Interviewer: Let's start with the surface the binder covers on PhoB, the phosphate regulon transcriptional regulatory protein from Bacillota, a response regulator that controls genes for phosphate uptake. Here are the two chains.
Target, PhoB: MVRIEAVLRRTASRCGKLTFTGLTIKPAKGEAQVDGAPLELTNFEFRLLHMFMQHPGQILSRTQILDTIYENNEKAVTERTIDVHIKNLREKIKEKTPKDYIQTVRGMGYKFAAN
Starting binder, 72 residues: HEIIIPVGGDYIIVRIEDGEVTATAYFLTADGEEPPMELTVDAEDADAEFIAEMIAFLLEVIENFRKEREAQ

Predicted structure:
């Protein structure tokens, strides 16, 4: 069960281009754009976006987000600071498009979907 | 050339052209329709097992969006 999901996530993470409703990333190049406009993301913001695009439609808790990003137990970011990084990522996207890709699910975490 | 994989009223299209493999999920069973989800990989990096895994990932995404709609 958990191992199957891990295999599927590794496959998506190894794709050279992922696109969801006008949001495109190219992980090997560190490139991101939305509606044709480039996004200027920090390395951590890019890793967050890449992680979210591997879990479309799933509600991810702050703990799940941290565990996915820090595979080697090297945690420079706490659950409290993850909210700040997600806020900054959402603001950069909002500068380029009215679409809201990363949604807060009160009491549960965050979800990647375009509503 | 392309392969169309129907998944009930939704579907996945796999294309191999211009040295790339592209797999796209279309979520047509919802009235508000989720936008398509697309994955691309260089064809030289994608054997049959990898392509099957791309399809399996998109099947899971289709299932996740269906579960959310059914939960209403």
What does that surface look like?

Designer: It has two parts. One is an exposed strand edge, target residues Gly16 to Phe20, where the binder's strand 4 lines up through backbone hydrogen bonds. The other is a mostly nonpolar patch: target Leu8, Thr11 and Ala12 on a helix, Gln54 on another, and Pro56 and Gly57 in a loop. The binder's helix 1 lies over it, led by Phe50, Phe57, Val61 and Phe65. At the helix's far end, binder Glu68 forms a salt bridge with target Lys111. All of this is computed: structures and outcomes alike come from a prediction model's view of the interface, and no assay has tested them.

Interviewer: Does Pro35Ile/Val61Met reduce predicted binding to the target?

Designer: No, predicted binding holds, so the best design so far stays as it is. In strand 4, Pro35 packs on target Phe20 and Thr21, while Ile35 keeps only Phe20. In helix 1, Met61 still packs on target Pro56, as Val61 does. Both substitutions keep a nonpolar side chain, which probably explains the small effect.

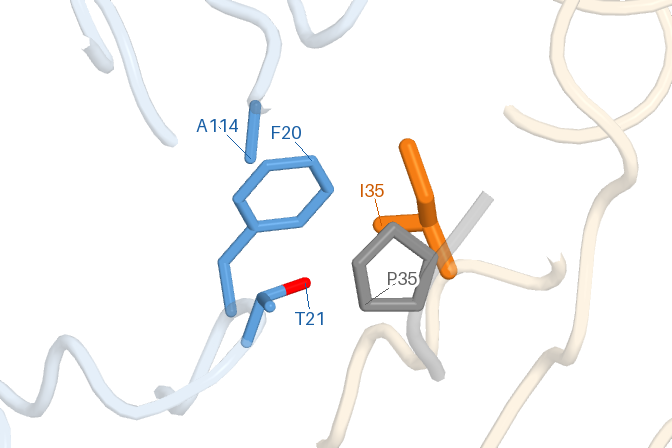
Pro35Ile beside target Phe20, Thr21 and Ala114, with the old side chain gray, the new one orange and the target's residues blue. Only one of the repeated predictions is pictured each time, with dashes for its possible hydrogen bonds; a bond that most other predictions lack is treated as absent in the text.

Interviewer: I wonder if you could help me understand the effect of Thr40Asp/Asn64Arg on how well the binder recognises the target.

Designer: Recognition is predicted to improve, and both substitutions carry forward. In strand 4, residue 40 shifts its backbone hydrogen bonds from target Gly16 and Lys17 to Thr19. In helix 1, Asn64 makes only light contact with the Pro56 loop, whereas Arg64 packs on target Gly57 and Gln58 and hydrogen-bonds to the backbone of Pro56. The longer, polar arginine plausibly helps, but the pair is never separated.

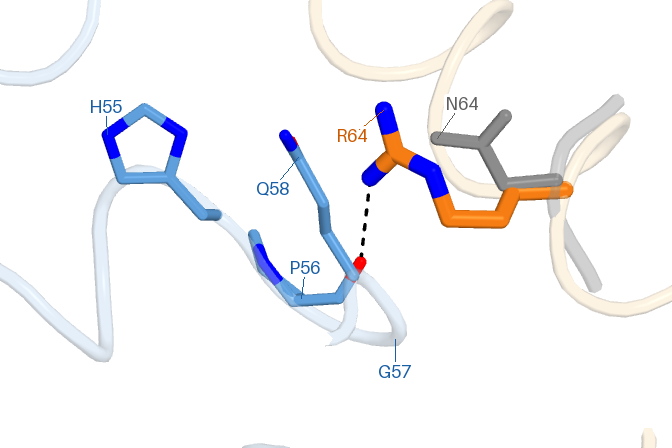
Asn64Arg beside target His55, Pro56, Gly57 and Gln58.

Interviewer: What is the expected affinity change for the Glu38Thr/Phe57Ser variant?

Designer: A large decrease, by prediction, so neither is kept. In the best design so far, Glu38 pairs with target Thr21 through its backbone, and Phe57 packs on target Leu8, Ala12, Gln54 and Pro56. With both changed, the model can't place the binder reliably, so there are no new contacts to read. Small, polar serine is a poor stand-in for an aromatic ring on a nonpolar patch, which may be part of the reason.

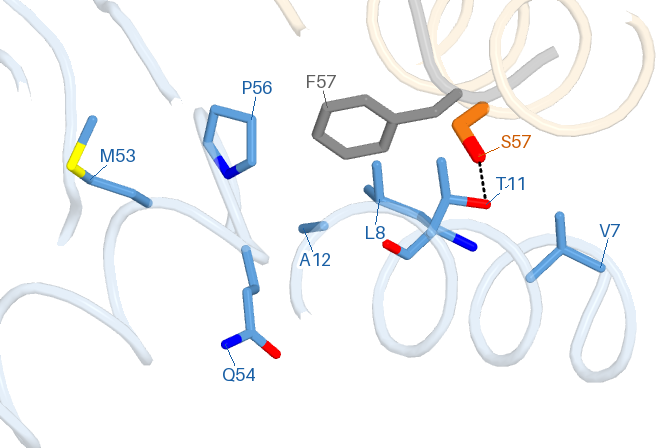
Phe57Ser beside target Val7, Leu8, Thr11, Ala12, Met53, Gln54 and Pro56.

Interviewer: Does Leu39Glu/Glu53Asp reduce predicted binding?

Designer: Yes, it is predicted to reduce it sharply, and the best design so far stands. Leu39, in strand 4, packs on target Phe20. Glu53, in helix 1, packs on target Val7 and Thr11 and hydrogen-bonds to Thr11. The variant has no dependable docked arrangement. Glu39 puts a charge where a nonpolar side chain meets an aromatic one, a likely problem, but the shorter acid at 53 could contribute too.

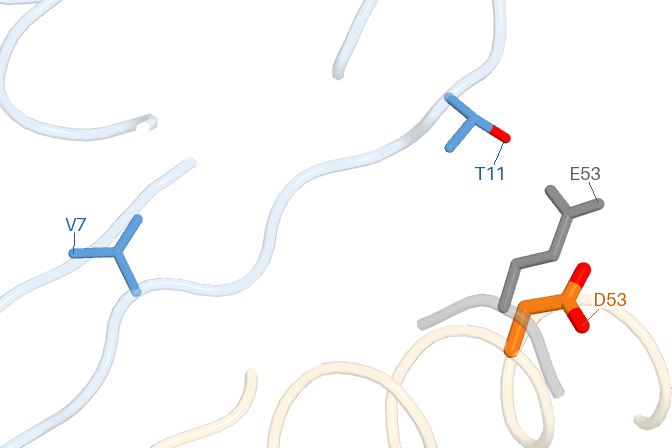
Glu53Asp beside target Val7 and Thr11.

Interviewer: How does Leu39Phe/Glu60Ser affect recognition of the target?

Designer: Recognition looks essentially the same in the model, and neither substitution is adopted. Phe39 keeps target Phe20 and adds Leu18 and Pro56. Ser60, in helix 1, all but loses Glu60's packing on target Leu8, and neighbouring Phe57 lets go of target Gln54. The larger aromatic's extra contacts may offset those losses.

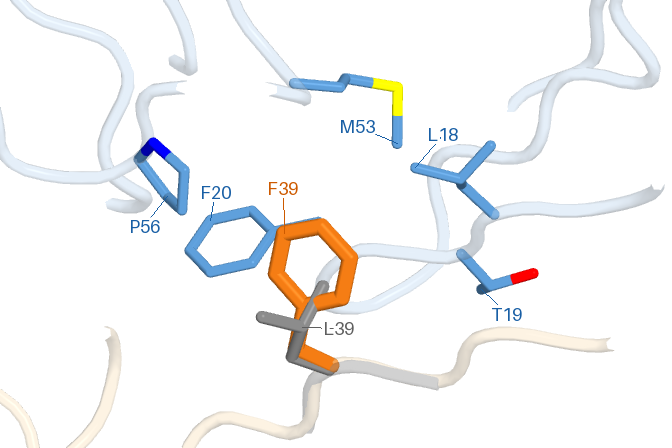
Leu39Phe beside target Leu18, Thr19, Phe20, Met53 and Pro56.

Interviewer: What affinity change is expected for Asp40Ser/Glu68Ala?

Designer: A decrease is predicted, so Asp40 and Glu68 remain. Ser40 swaps the backbone pairing with target Thr19 for pairing with Gly16 and Lys17. Ala68 can't hold the salt bridge to target Lys111 and makes no lasting contact. The contacts don't show which change costs more.

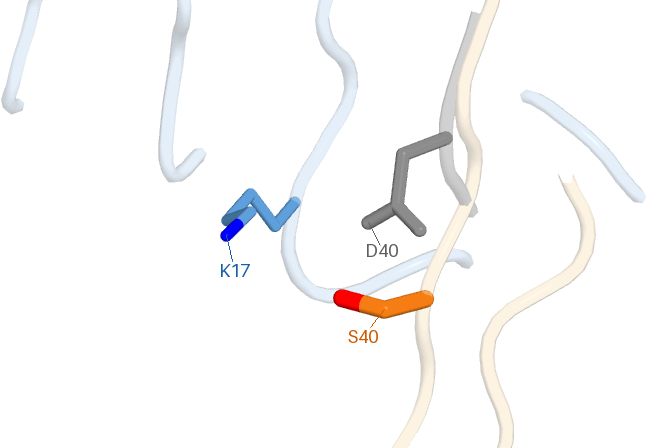
Asp40Ser beside target Lys17, with the old binder laid onto the new pose.

Interviewer: Does Phe50Met/Val61Arg reduce predicted binding?

Designer: Yes, the predicted loss is large, and the substitutions are dropped. Both sites are in helix 1. Phe50 packs on target Thr11, Arg14 and Cys15, and Val61 on Pro56. After the change, the docking is too uncertain to interpret. Arg61 brings a charge to a nonpolar contact, which may hurt, while Met50 gives up an aromatic ring. The trial can't divide the blame.

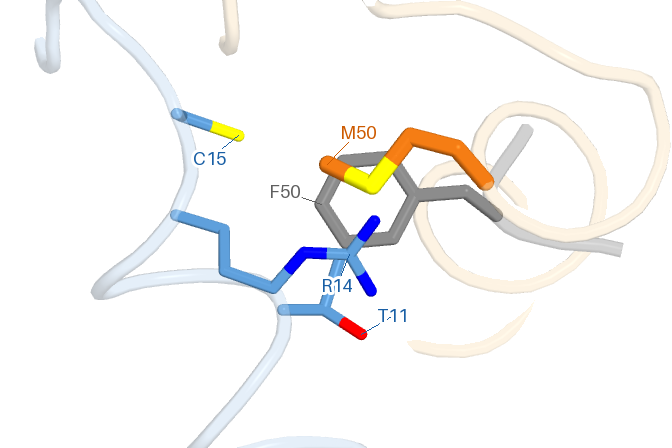
Phe50Met beside target Thr11, Arg14 and Cys15.

Interviewer: I'd like to understand what Asp40Asn/Phe57Gln does to recognition.

Designer: Recognition is predicted to suffer badly, and the best design so far is unchanged. Asp40 pairs with target Thr19 through its backbone; Phe57 covers target Leu8, Ala12, Gln54 and Pro56. The model finds no trustworthy placement for the variant. Glutamine has reasonable length but is polar and lacks the ring, so it probably suits that patch poorly. Asn40's share is unknown.

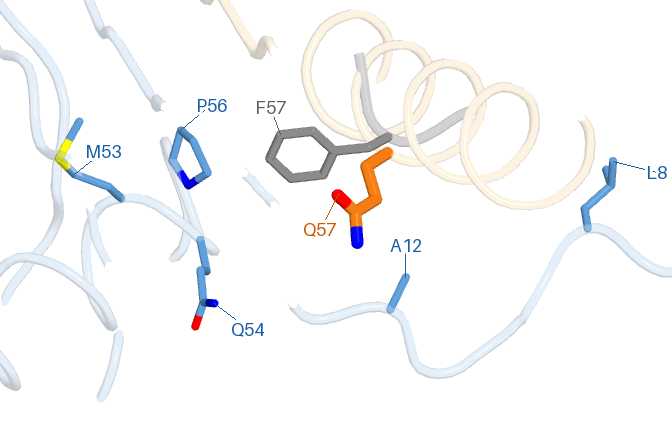
Phe57Gln beside target Leu8, Ala12, Met53, Gln54 and Pro56.

Interviewer: And the expected affinity change for Asp40Lys/Arg64Leu?

Designer: A decrease, according to the model, so both revert. Lys40 pairs with the backbone of target Gly16 and Lys17 and packs on Lys17, but the two lysines carry like charges, a likely penalty. Leu64 loses Arg64's hydrogen bond to the Pro56 backbone and nearly all its packing on the loop. Elsewhere, binder Glu53 loses target Val7 and Phe65 loses Ala113.

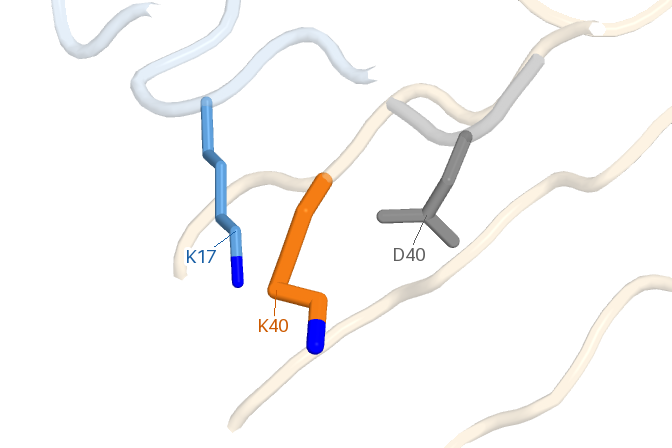
Asp40Lys beside target Lys17, with the old binder laid onto the new pose.

Interviewer: Does Leu39Phe/Glu68Gly reduce predicted binding?

Designer: No, predicted binding holds, though without a gain that would replace the best design so far. Phe39 again reaches further than Leu39, packing on target Leu18, Phe20, Met53 and Pro56. Gly68 has no side chain to keep the salt bridge with target Lys111, and Arg64 loses its hydrogen bond to Pro56. Perhaps the broader aromatic contact makes up for those losses.

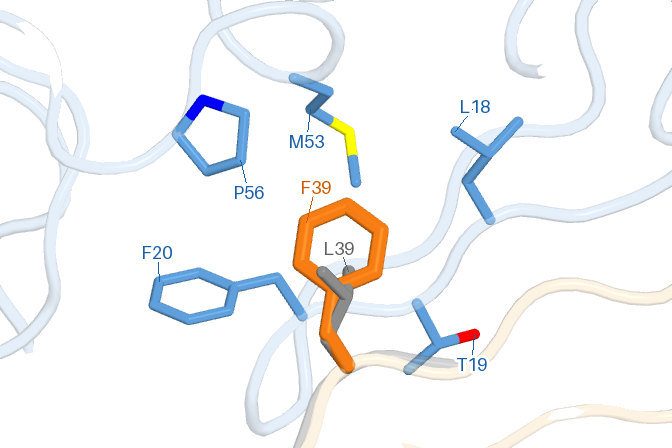
Leu39Phe beside target Leu18, Thr19, Phe20, Met53 and Pro56.

Interviewer: How does Phe57Ser/Glu60Pro change recognition?

Designer: It is predicted to suffer greatly, and neither substitution stays. Phe57 packs on target Leu8, Ala12, Gln54 and Pro56, and Glu60, one turn along the helix, packs on Leu8. The modelled binder no longer settles in a clear position. Losing the aromatic ring is a plausible cause, but proline can also disturb a helix, so this trial alone leaves the question open.

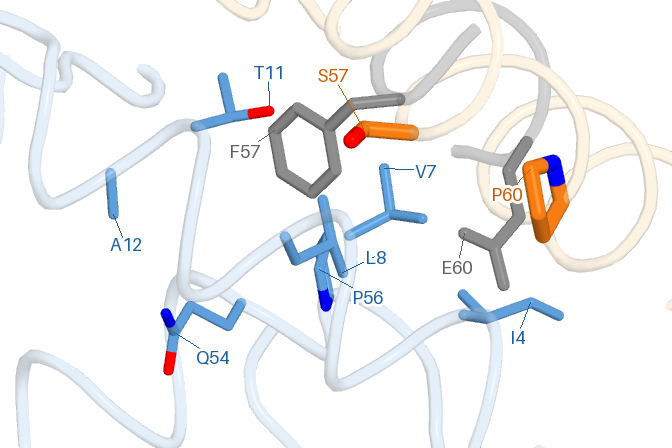
Phe57Ser/Glu60Pro beside target Ile4, Val7, Leu8, Thr11, Ala12, Gln54 and Pro56.

Interviewer: What is the expected affinity change for the Pro36Leu/Asp40Val variant?

Designer: A large increase, by prediction, and both substitutions carry forward. Pro36, in strand 4, has no steady contact with the target. Leu36 packs on target Phe20 and forms backbone hydrogen bonds with Thr21. Val40 moves the backbone pairing from target Thr19 to Gly16 and Lys17 and packs on Lys17. Binder Met37 also gains target Leu18. A nonpolar leucine against an aromatic ring is a sensible match, though the credit belongs to the pair.

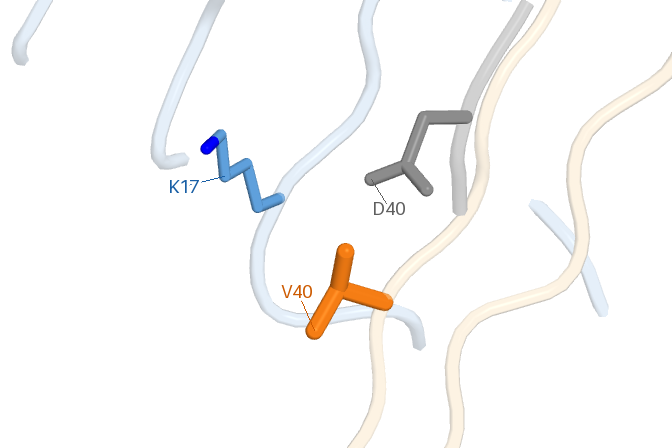
Asp40Val beside target Lys17, with the old binder laid onto the new pose.

Interviewer: Does Val41Ile/Glu60Pro reduce predicted binding?

Designer: No, it is predicted to increase it, and both join the best design so far. Their own contacts hardly explain why. Ile41, in strand 4, only grazes target Arg14 and Gly16, just as Val41 does, and Pro60 gives up a faint touch on Leu8. The shifts are nearby: binder Met37 trades target Leu18 for Pro56, and Glu53 gains Leu8. It's a surprising result for a proline within a helix.

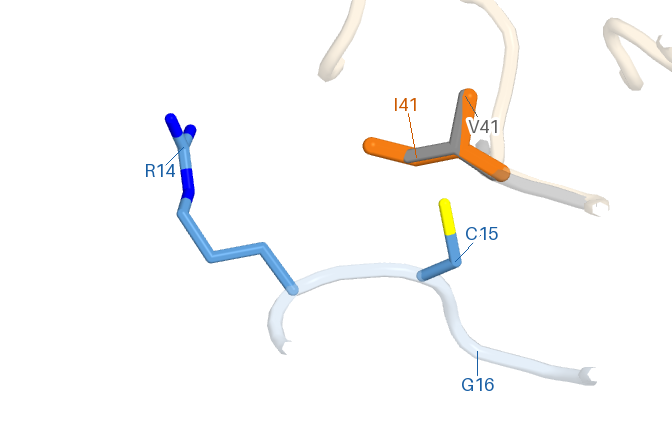
Val41Ile beside target Arg14, Cys15 and Gly16.

Interviewer: I wonder what Val40Thr/Phe50Leu does to recognition of the target.

Designer: Recognition is predicted to suffer, so Val40 and Phe50 stay. Thr40 keeps every contact Val40 has, both the backbone pairing with target Gly16 and Lys17 and the packing on Lys17. Leu50 holds on to target Arg14 but loses Thr11 and Cys15. Binder Glu53 and Ala56 also lose Leu8, while Ile41 gains Cys15. The smaller, non-aromatic Leu50 probably covers too little, though Thr40 isn't cleared.

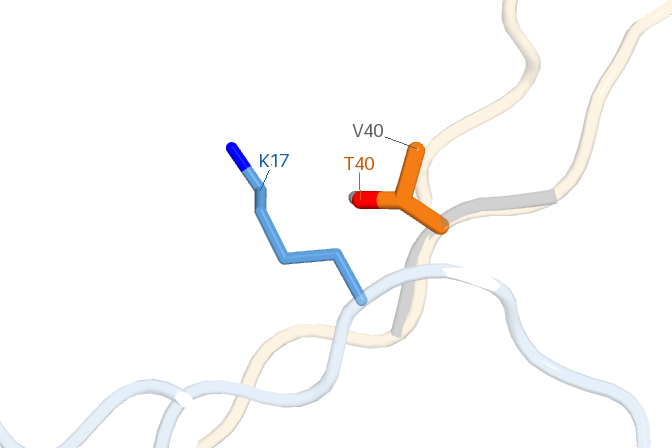
Val40Thr beside target Lys17.

Interviewer: What affinity change is expected for Val61Phe/Gln72Tyr?

Designer: A large decrease is predicted, and the best design so far stands. Phe61 still packs on target Pro56. Tyr72, in the binder's end loop, loses a weak touch on target Asn115. The wider losses are in the neighbours: Met37 leaves target Pro56, and Glu53 and Ala56 leave Leu8. The bulkier Phe61 may crowd them, but that is only an inference.

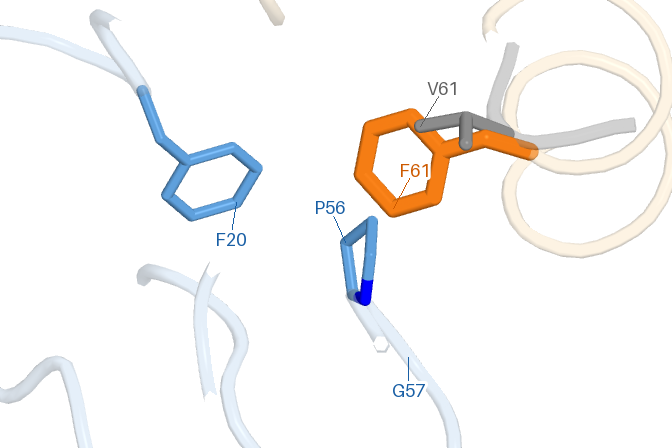
Val61Phe beside target Phe20, Pro56 and Gly57.

Interviewer: Does Met37Leu/Phe65Met reduce predicted binding?

Designer: Yes, by a wide margin in the prediction, so both are rejected. Leu37, in strand 4, keeps target Phe20 but loses Pro56. Met65, near the end of helix 1, keeps only Ala113 of the four target residues Phe65 packs on; Phe20, Pro56 and Gly57 are gone. Phe57 also loses Pro56, and Glu53 loses Leu8. Losing the broad aromatic ring at 65 plausibly matters most, but the pair isn't split.

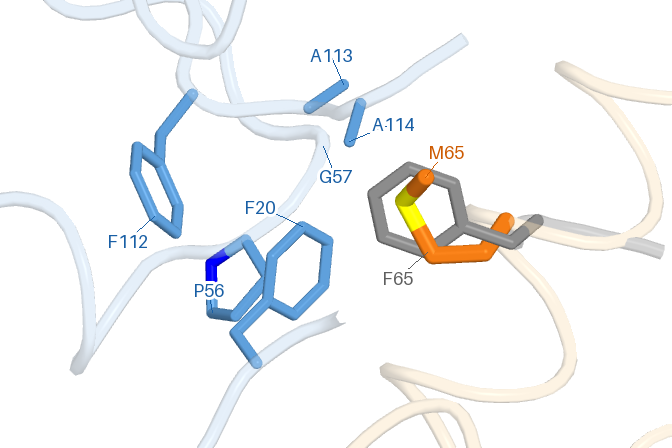
Phe65Met beside target Phe20, Pro56, Gly57, Phe112, Ala113 and Ala114.

Interviewer: How does Val40Leu/Phe57Glu affect recognition?

Designer: Recognition is predicted to suffer, and neither is kept. Leu40 repeats Val40's contacts. Glu57 stays on target Leu8 and hydrogen-bonds to Thr11 and to the backbone of Arg10 and Thr11, but it loses Ala12, Gln54 and Pro56. In strand 4, Leu39 loses target Cys15 and Leu18. The new polar bonds apparently don't repay the lost nonpolar packing.

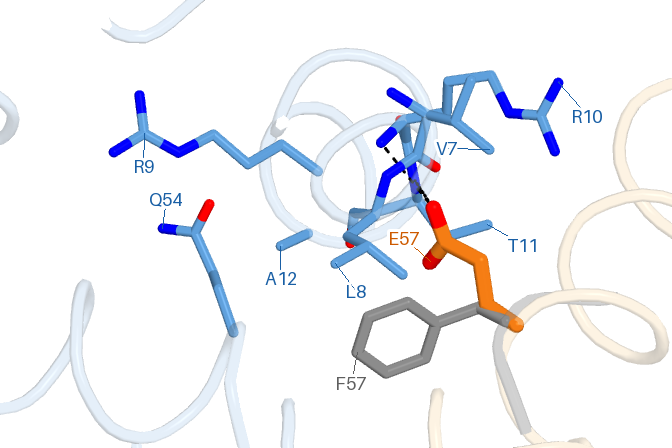
Phe57Glu beside target Val7, Leu8, Arg9, Arg10, Thr11, Ala12 and Gln54.

Interviewer: What is the expected affinity change for Pro35His/Val61Arg?

Designer: A large decrease, again by prediction, so the best design so far is untouched. On paper the contacts look richer: His35 packs on target Thr19, where Pro35 has no steady contact, and Arg61 keeps Pro56 while forming a salt bridge with target Glu5. Binder Glu38 also gains a salt bridge with Lys17. The only listed loss is Arg64's packing on Gln58, so the contacts don't explain the drop.

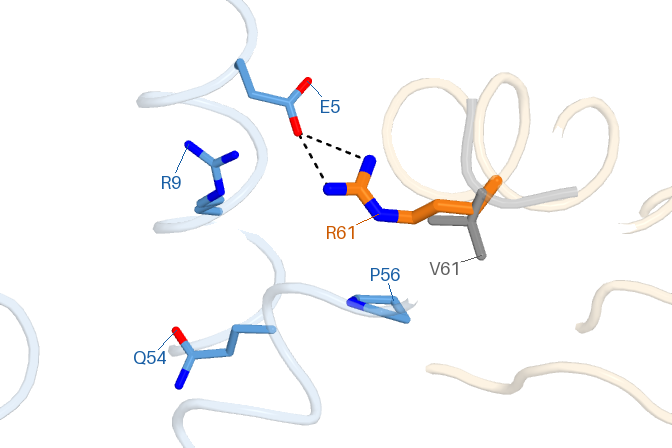
Val61Arg beside target Glu5, Arg9, Gln54 and Pro56.

Interviewer: Does Leu39Phe/Ala56Gln reduce predicted binding?

Designer: Yes, it is predicted to reduce it, and both are set aside. Phe39 keeps target Cys15 and Leu18 and adds Ala12. Gln56, in helix 1, barely reaches target Leu8, where Ala56 packs. Glu53 loses Leu8 too, and Arg64 loses Gln58. The larger, polar Gln56 may fit less well beside Leu8, but Phe39 could share the cost.

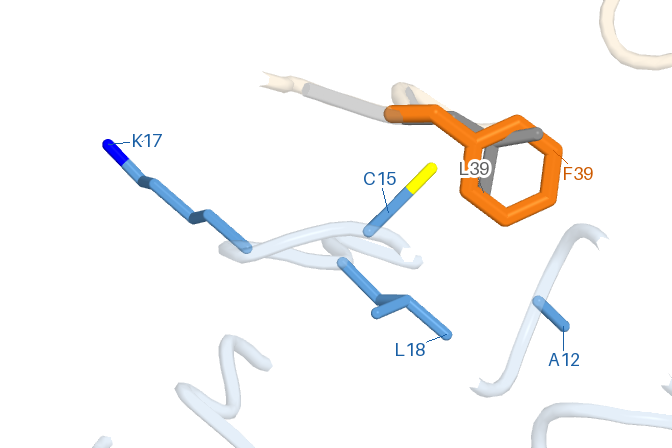
Leu39Phe beside target Ala12, Cys15, Lys17 and Leu18.

Interviewer: So which design ends up on top?

Designer: The one with Val41Ile/Glu60Pro, built on the earlier gains. It differs from the start by Pro36Leu, Thr40Val, Val41Ile, Glu60Pro and Asn64Arg, and it is predicted to bind far better than the start. Whether it binds in reality is unknown.
Final binder: HEIIIPVGGDYIIVRIEDGEVTATAYFLTADGEEPLMELVIDAEDADAEFIAEMIAFLLPVIERFRKEREAQ

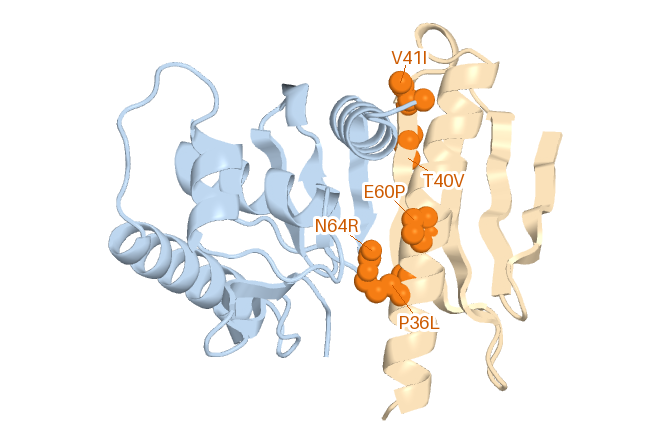
The whole final complex, with the target pale blue, the binder pale orange and the side chains that differ from the start as orange spheres.

Interviewer: What does this target want from a binder?

Designer: The predictions favor a strand paired with the target's edge and a helix with large nonpolar side chains over its patch. In the helix, Phe57 looks most important: serine, glutamine and glutamate all come out worse, always alongside another substitution. Phe50 and Phe65 also seem to need their rings, since methionine or leucine at 50, and methionine at 65, appear only in losing pairs. Position 61 favors a modest nonpolar residue facing target Pro56: methionine is tolerated, while arginine and phenylalanine appear in large losses.

In the strand, Leu36 suits target Phe20, and Val40 is the best choice seen beside Lys17. Lysine there is best avoided, given the like charge. Position 39 should stay nonpolar; phenylalanine is neutral in two pairs and worse in a third, and glutamate appears in a severe loss.

At the edges, Arg64 is favored for reaching the Pro56 loop. The salt bridge from Glu68 to target Lys111 looks optional, because losing it goes with a drop in one pair and no change in another. Pro60 is accepted in the final design, but its benefit can't be separated from Ile41's. Above all, the predictions warn against trading nonpolar cover for polar contacts: extra hydrogen bonds or salt bridges don't rescue the variants that try it.